Fitting an antibody Fv to a DUF3037 domain protein

The site on this DUF3037 domain-containing protein from Actinomycetes poses a problem of mixed charge. Arginines, glutamates and aspartates crowd together across its helices, strands and loops, with a few leucines and prolines among them. A binder must find partners for the polar groups it covers while sitting close to charges of both signs.

Target sequence: MAARSAGQAGSAAVNEGTCAERDVFEYALLRVVPRVERGETMNAGVVLYCRARSLVVARTHLDEDRLRALDPHADPVGVRAALHAAERVCDGGDAAGQAAGDAPGSRFRWLVAPRSTVVQPGPVHTGLTCDPEAEAERLLELLVR

Starting Fv: VH: QVQLVQSGGGVVQPGRSLKLSCLASGYNFEDQFYNWVKQRPGRGLEWIGRILPGSGYTHYNQDFKDRFTISRDKSKNTLYLQMNSLRPEDTAVYYCARSRYQSLADWGQGTLVTVSS VL: DIQMTQSPSTLSASVGDRVTITCKASENVDYYLSWYQQKPGKAPKLLIYGADDLQTGVPSRFSGSGSGTDFTLTISSLQPDDFATYYCGQFYYYQYTFGQGTKVEVK

In silico complex, binder last:
């Protein structure tokens, strides 16, 4: 990947198109593990971080039919509450609830830290985007729904 | 608790410009999305767009993107709505609002803009 | 754009009545649906977020339900303070869109 100076639109007397600022983003899936001891998982959300934009966002979608197919005794209310808690960590401030700190990067690292709970993060991946929120929605549609 | 205090409204003639202000108090000004919302008299709510003050990252309702610009001054914890080429249908109360959980959780008191000849 | 359609547009009710307002989205918005209350001359106030989560300080007589495209706001026993206009709103894909509002007025 070529080094990008500043990433500013004005650096170019050479304006190439509508997507002039591509920024690195990191993301992880949020996975539901209805029975941790079995290790079976389903995708239920995306957490995305863009350092250049100081942005961390989450989008979640719980397919309850798929959840029940993995575990007929699963608690979809509790699972949805856990997914919403991840969204609150992205919102920051008092809603984050933990010593995750106020900075978006710290909140992202907190969310993607390994844990043995019903909602677990997947591996962190990277990419480039001009629109991190659009990217989060695209990933949700492609990988979760 | 977040407070949003608005200013900058008034009566202007069509074709002119106006800049609205929204002073945000509270922690983490840079890390939270702030929105502008329009409400014409006796009508519902229209979302104009939002900004993340840390980076200046913005998203706009397509209907407003050509005439309205959202900006901020991080040193003053202040959001702005620049409205250009104003038309009579822009007569409305304009709100700033802070996002939480994909919802508009905290609202300013609103600023009346009247566009008339 | 996702269009939000509320029903009814106007509702006449008495104190103590159970009030139900519905909101229909033109596309699936999962649980990303909120309800707002607005009184004349005042800013809107968030009541419900995430379809059914009650905002801090909102009385428990307010409740939300639904997911996907069909959502309901219920006031279990209407109080004098509840005469107002109610809006649903969504932000699933980049843009807030709102219902046209439901005015709850004295019978």
């Amino acid at each position: 990947m070529a080094a990008r100076s500043a990433g500013q639109a004005g650096s170019a007397a050479v304006n190439e198109g509508t997507c002039a600022e591509r920024d690195v983003f990191e993301y992880a899936l949020l996975r539901v593990v209805p029975r941790v001891e079995r290790g079976e998982t389903m995708n239920a959300g995306v957490v995305l971080y863009c350092r250049a934009r100081s942005l961390v966002v989450a989008r979640t979608h719980l397919d309850e039919d798929r959840l029940r197919a993995l575990d007929p005794h699963a608690d979809p209310v509790g699972v949805r509450a856990a997914l919403h808690a991840a969204e609150r960590v992205c919102d920051g401030g008092d809603a984050a609830g933990q010593a995750a700190g106020d900075a978006p990067g710290s909140r992202f690292r907190w969310l993607v830290a390994p844990r043995s709970t019903v909602v677990q993060p997947g591996p962190v991946h990277t990419g480039l985007t001009c629109d991190p929120e659009a990217e989060a929605e695209r990933l949700l549609e492609l990988l979760v729904r | 608790q977040v407070q949003l205090v608005q200013s900058g409204g008034g009566v202007v003639q069509p074709g002119r410009s106006l800049k609205l202000s929204c002073l945000a108090s509270g922690y983490n000004f840079e890390d939270q999305f702030y929105n502008w919302v329009k409400q014409r008299p006796g009508r519902g709510l229209e979302w104009i767009g939002r900004i993340l003050p840390g980076s200046g990252y913005t998203h706009y309702n397509q209907d407003f993107k050509d005439r309205f610009t959202i900006s901020r001054d991080k040193s003053k914890n202040t959001l702005y709505l620049q409205m250009n080429s104003l038309r009579p249908e822009d007569t409305a109360v304009y709100y700033c609002a802070r996002s939480r959980y994909q919802s508009l959780a905290d609202w300013g008191q609103g600023t009346l803009v009247t566009v008339s000849s | 754009d996702i269009q939000m359609t509320q029903s009814p547009s106007t509702l006449s009710a008495s104190v103590g009545d159970r009030v139900t307002i519905t909101c229909k989205a033109s596309e699936n918005v999962d649980y990303y649906l909120s309800w707002y209350q607005q009184k004349p001359g005042k800013a809107p106030k968030l009541l419900i977020y995430g379809a059914d989560d009650l905002q801090t300080g909102v009385p428990s007589r307010f409740s939300g339900s639904g997911s996907g495209t069909d959502f309901t706001l219920t006031i279990s026993s209407l109080q004098p303070d509840d005469f107002a206009t109610y809006y649903c709103g969504q932000f699933y894909y980049y843009q807030y869109t709102f219902g046209q509002g439901t005015k709850v007025e004295v019978k």

All structures here are predicted, and the outcomes are computed from those models rather than measured. Numbering is sequential along each chain. Binder residues are marked VH or VL, and unmarked residues belong to the target. Each step alters the baseline, the best design so far.

1. What follows from Y to V at position 57 of VH, in CDR-H2? The design ranks worse. The tyrosine lies against R53, L55, P132 and E133 and hydrogen-bonds to D131, whereas the valine variant cannot be placed reliably. Valine probably lacks the reach to span this patch, and it has no hydroxyl.

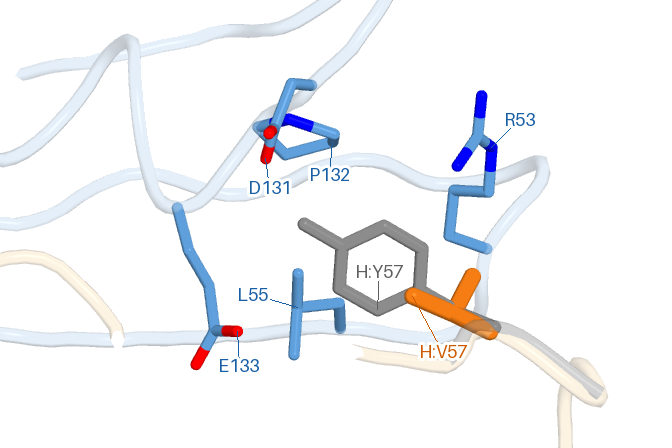
VH Y to V at position 57, overlaid on the earlier pose near R53, L55, D131 and E133, with the old side chain gray, the new one orange and target residues blue. Throughout, dashed lines are the polar contacts of just the one model drawn; some don't hold up in repeat predictions, and the text doesn't count them.

2. How does R to D at position 50 of VH, in CDR-H2, fare? It ranks worse. The arginine sits near the like charge of R59 but forms a salt bridge with E133. With aspartate the predicted arrangement is uncertain, suggesting that pairing with E133 matters more than relieving repulsion from R59.

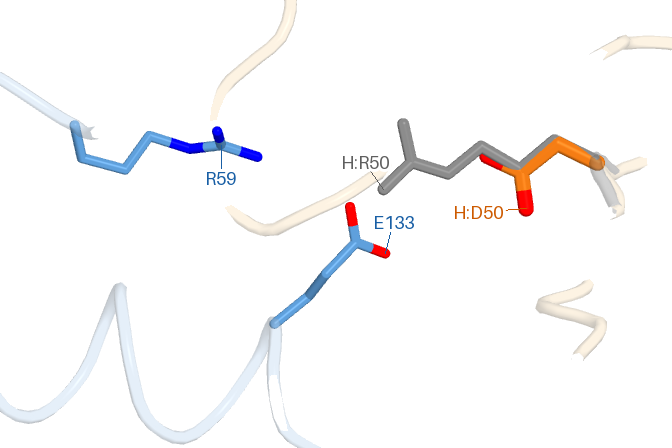
VH R to D at position 50, overlaid on the earlier pose near R59 and E133.

3. What does Y to W at position 32 of VL, in CDR-L1, do? The variant ranks worse. Tyrosine rests against E87 and hydrogen-bonds to it and to T60, including the T60 backbone. No dependable model of the complex emerges with tryptophan, whose larger ring probably cannot reproduce the hydroxyl's bonding geometry.

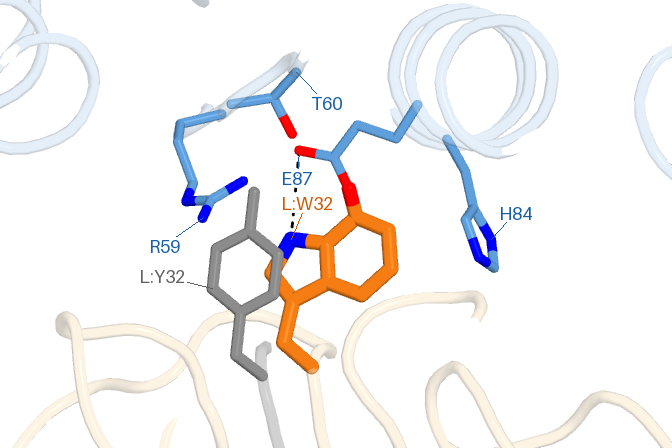
VL Y to W at position 32, with R59, T60, H84 and E87.

4. Where does D to S at position 30 of VL, also in CDR-L1, leave the design? It ranks worse than the baseline. Aspartate touches and hydrogen-bonds to H61 and pairs its charge with R145. Serine, shorter and neutral, cannot form that salt bridge, and the model settles on no clear placement.

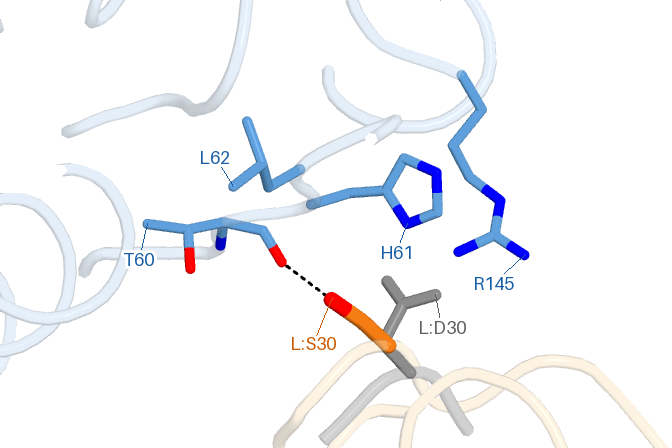
VL D to S at position 30, with H61 and R145.

5. And D to N at position 30 of VL? This change ranks worse too, again without a trustworthy pose. Asparagine keeps nearly the shape of aspartate and can still hydrogen-bond, so the missing negative charge opposite R145 is the likeliest cause.

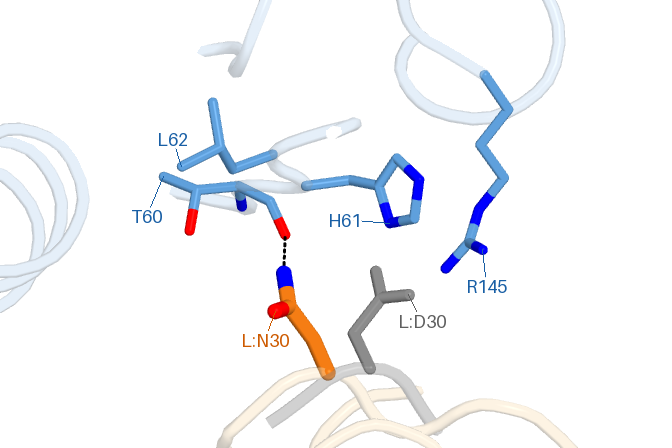
VL D to N at position 30, with H61 and R145.

6. What comes of Y to R at position 101 of VH, in CDR-H3? The design ranks worse. The tyrosine lies along R88 and A95 while its backbone hydrogen-bonds to D91. The arginine variant's position is unresolved; it gives up a flat ring and may bring unwelcome positive charge beside R88.

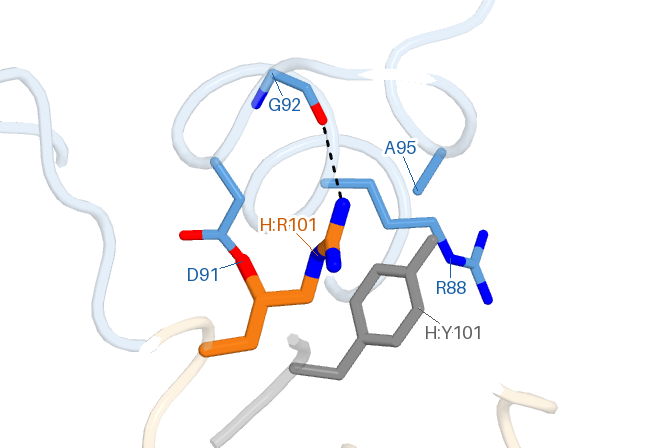
VH Y to R at position 101, with R88, D91 and A95.

7. How about Y to N at position 101 of VH? It also ranks worse, and its pose is likewise in doubt. Asparagine is neutral, so repulsion cannot explain both results. The shared loss is the ring against R88 and A95, which may also steady the backbone bond to D91.

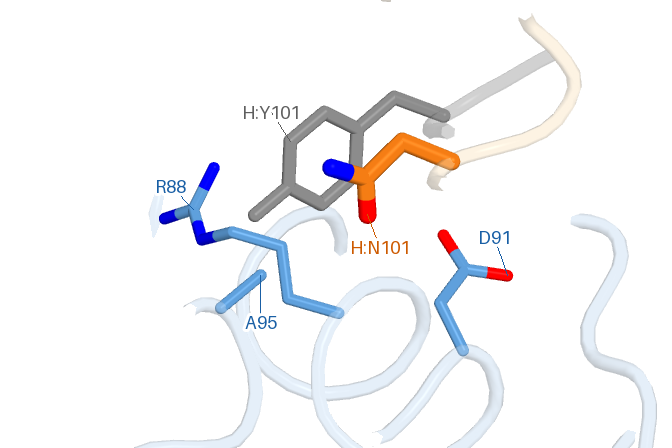
VH Y to N at position 101, with R88, D91 and A95.

8. What is the effect of Y to S at position 92 of VL, in CDR-L3? The variant ranks better and becomes the baseline. Tyrosine contacts L140 and hydrogen-bonds to R145; serine only grazes R59. Elsewhere, VL D53 gains a salt bridge with R88 and VH Y57 loses contact with P132. The local contacts do not explain the gain, which may reflect a resettled interface.

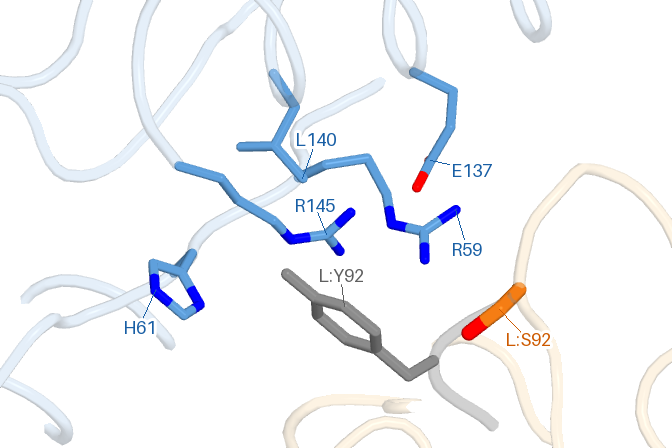
VL Y to S at position 92, with R59, L140 and R145.

9. How does Y to H at position 31 of VL, in CDR-L1, compare? It ranks better and is carried forward. In the current baseline the tyrosine simply leans on H84. Histidine keeps that contact and adds hydrogen bonds to H84 and E87, so its ring nitrogens appear well suited to this polar helix face.

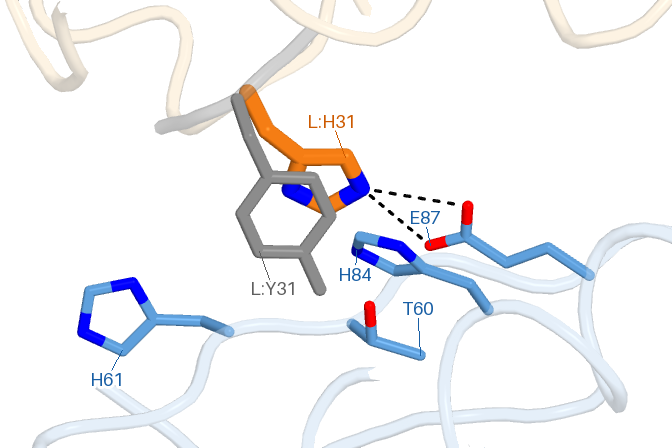
VL Y to H at position 31, with H84 and E87.

10. What happens with S to W at position 92 of VL? The design ranks about the same, so serine stays. Tryptophan turns a faint touch on R59 into fuller contact with R59 and L140. VL Y93 gains a backbone hydrogen bond to E137, while VH Q102 loses its bond to the A58 backbone. Since a large ring is tolerated, small size alone is unlikely to explain step 8.

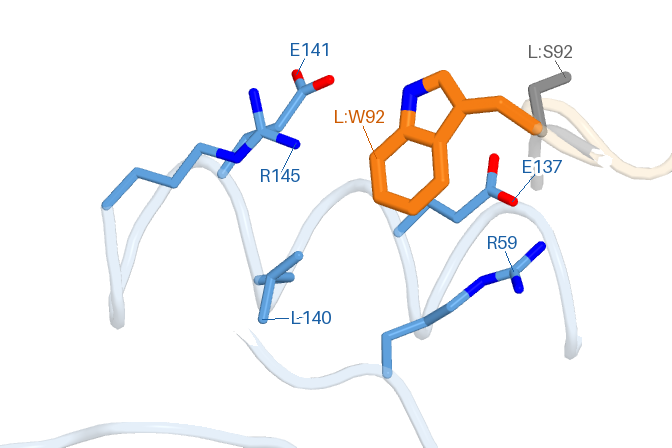
VL S to W at position 92, with R59, E137 and L140.

11. What does Y to H at position 57 of VH bring? A design that ranks worse. Histidine retains contact with R53 but gives up L55, P132 and E133, along with tyrosine's hydrogen bond, which in this baseline goes to E133. VH F33 gains contact with E133, and the VH Q102 bond to A58 disappears. Like valine, histidine seems too short to span the patch.

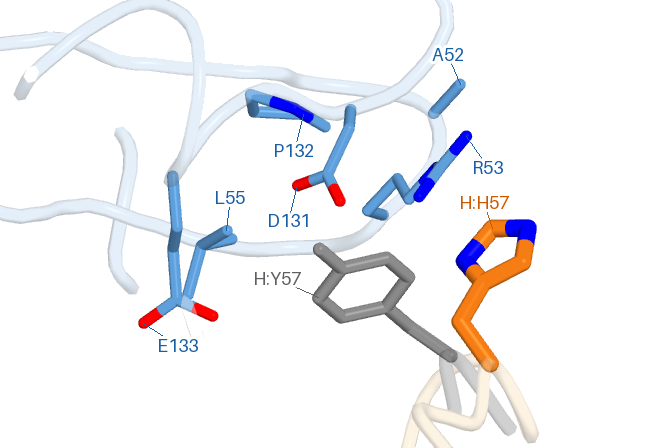
VH Y to H at position 57, with R53, L55, P132 and E133.

12. How does D to H at position 30 of VL turn out? It ranks worse. Histidine preserves the contact and hydrogen bond with H61 and even reaches L140, but the R145 salt bridge is gone, as is the VH Q102 bond to A58. Together with serine and asparagine, this points to a need for negative charge here.

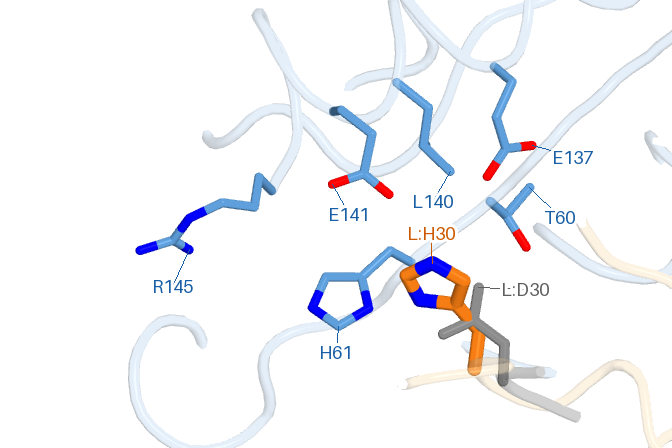
VL D to H at position 30, with H61, L140 and R145.

13. What results from G to A at position 54 of VH, in CDR-H2? This variant ranks better and takes over as the baseline. Glycine has no consistent target contact, and alanine just brushes S54. VH F33 gains contact with E133, while VH Y57 settles against D131 and moves its E133 hydrogen bond to that residue's backbone. VH Q102 loses its bond to A58. So little direct contact suggests an indirect effect, perhaps a stiffer loop.

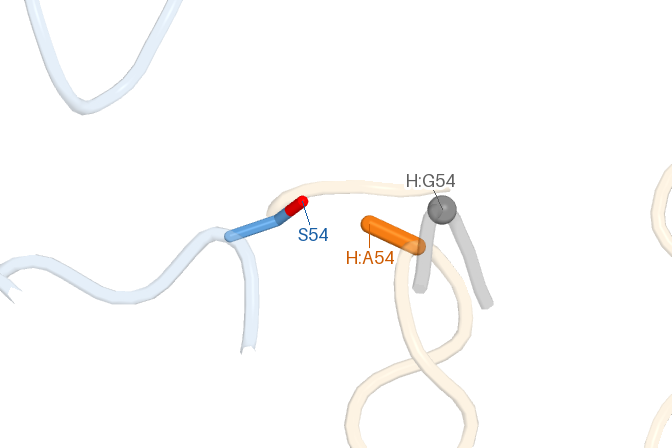
VH G to A at position 54, with S54.

14. Where does Y to F at position 94 of VL, in CDR-L3, land? It ranks level with the baseline and is not kept. Tyrosine touches E133 and A134; phenylalanine touches V57, R59, E133 and E137. VH Q102 gains hydrogen bonds to R59 and E87, but the gains at VH F33 and VH Y57 from step 13 are reversed. The hydroxyl looks dispensable.

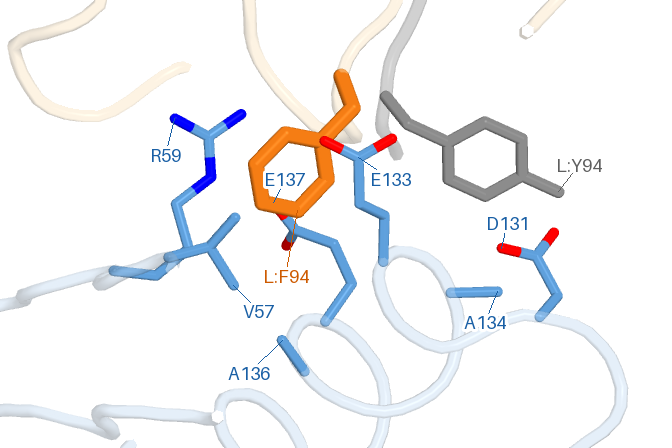
VL Y to F at position 94, with V57, R59, E133, A134 and E137.

15. What about S to K at position 55 of VH, in CDR-H2? The design ranks worse. Serine touches R53 and hydrogen-bonds to its backbone; lysine keeps only the touch. The pose shifts, parting VH Y57 from D131 and VH F33 from E133. A long, positive side chain beside R53 plausibly unsettles the loop.

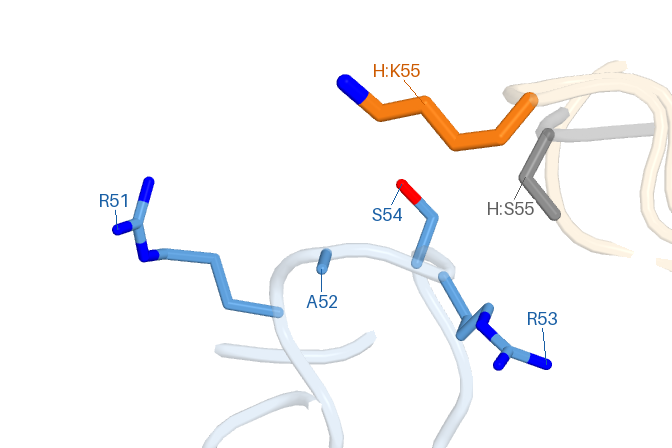
VH S to K at position 55, with R53 and S54.

16. How does Y to N at position 93 of VL, in CDR-L3, perform? The ranking is essentially unchanged, and tyrosine remains. It rests on E137 and bonds to it through the backbone, whereas asparagine makes only glancing contact with R59. Those E137 contacts apparently contribute little to predicted binding.

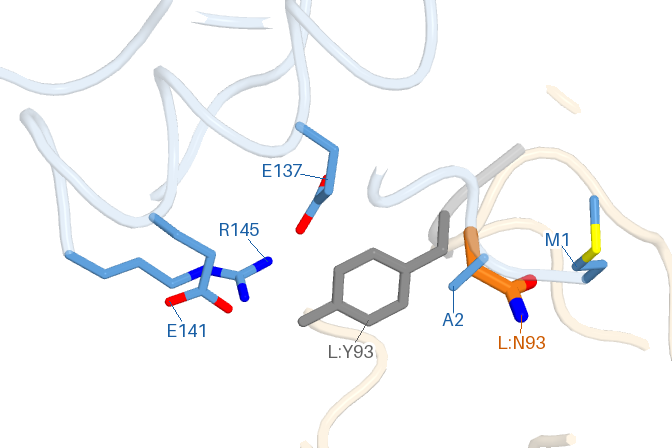
VL Y to N at position 93, with E137, E141 and R145.

17. What follows from D to Y at position 31 of VH, in CDR-H1? It ranks about even, and the baseline stands. Aspartate touches P104 and forms a salt bridge with R107; tyrosine trades that bridge for contact with A103. Salt bridges appear between VH R100 and D91 and between VL D30 and R59, while the step 13 gains at VH F33 and VH Y57 vanish. These effects may offset one another.

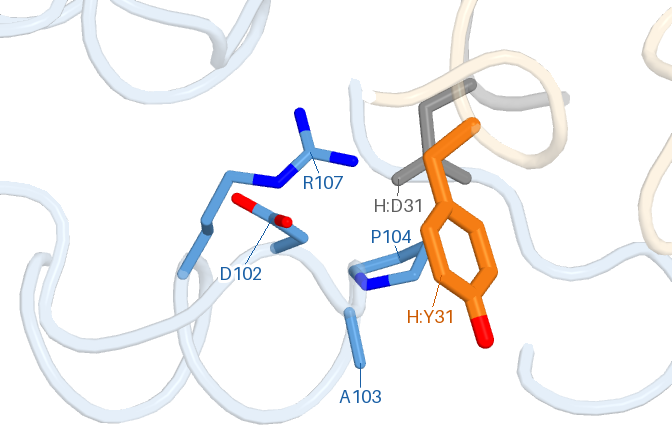
VH D to Y at position 31, with A103, P104 and R107.

The best design is the one from step 13, carrying Y to S at position 92 of VL, Y to H at position 31 of VL, and G to A at position 54 of VH. It ranks far better than the start, and its interface is predicted with confidence.

Final Fv: VH: QVQLVQSGGGVVQPGRSLKLSCLASGYNFEDQFYNWVKQRPGRGLEWIGRILPASGYTHYNQDFKDRFTISRDKSKNTLYLQMNSLRPEDTAVYYCARSRYQSLADWGQGTLVTVSS VL: DIQMTQSPSTLSASVGDRVTITCKASENVDHYLSWYQQKPGKAPKLLIYGADDLQTGVPSRFSGSGSGTDFTLTISSLQPDDFATYYCGQFSYYQYTFGQGTKVEVK

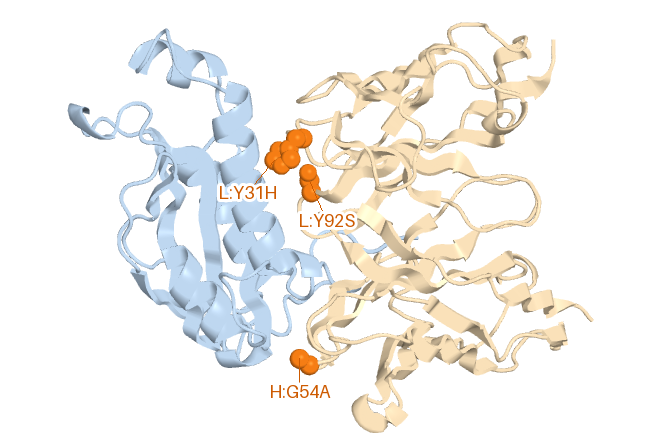
The whole final complex, with the target pale blue, the binder pale orange and side chains that differ from the start as orange spheres.

The predictions favor a binder with tyrosines in key places: VH Y57 spanning R53, L55 and D131 through E133, VH Y101 along R88 and A95, and VL Y32 bonding to T60 and E87. They favor opposite charges facing E133 and R145, supplied by VH R50 and VL D30, and a hydrogen-bonding ring, VL H31, at H84 and E87. Near R53 and S54 they prefer the small VH A54 and VH S55. VL position 92 ranks better with serine than tyrosine and also accepts tryptophan, while VL 93, VL 94 and VH 31 tolerate the alternatives tried.

The changes to avoid, by these predictions, are shrinking VH Y57, removing the ring of VH Y101, enlarging VL Y32, reversing the charge of VH R50, neutralizing VL D30 and placing lysine beside R53.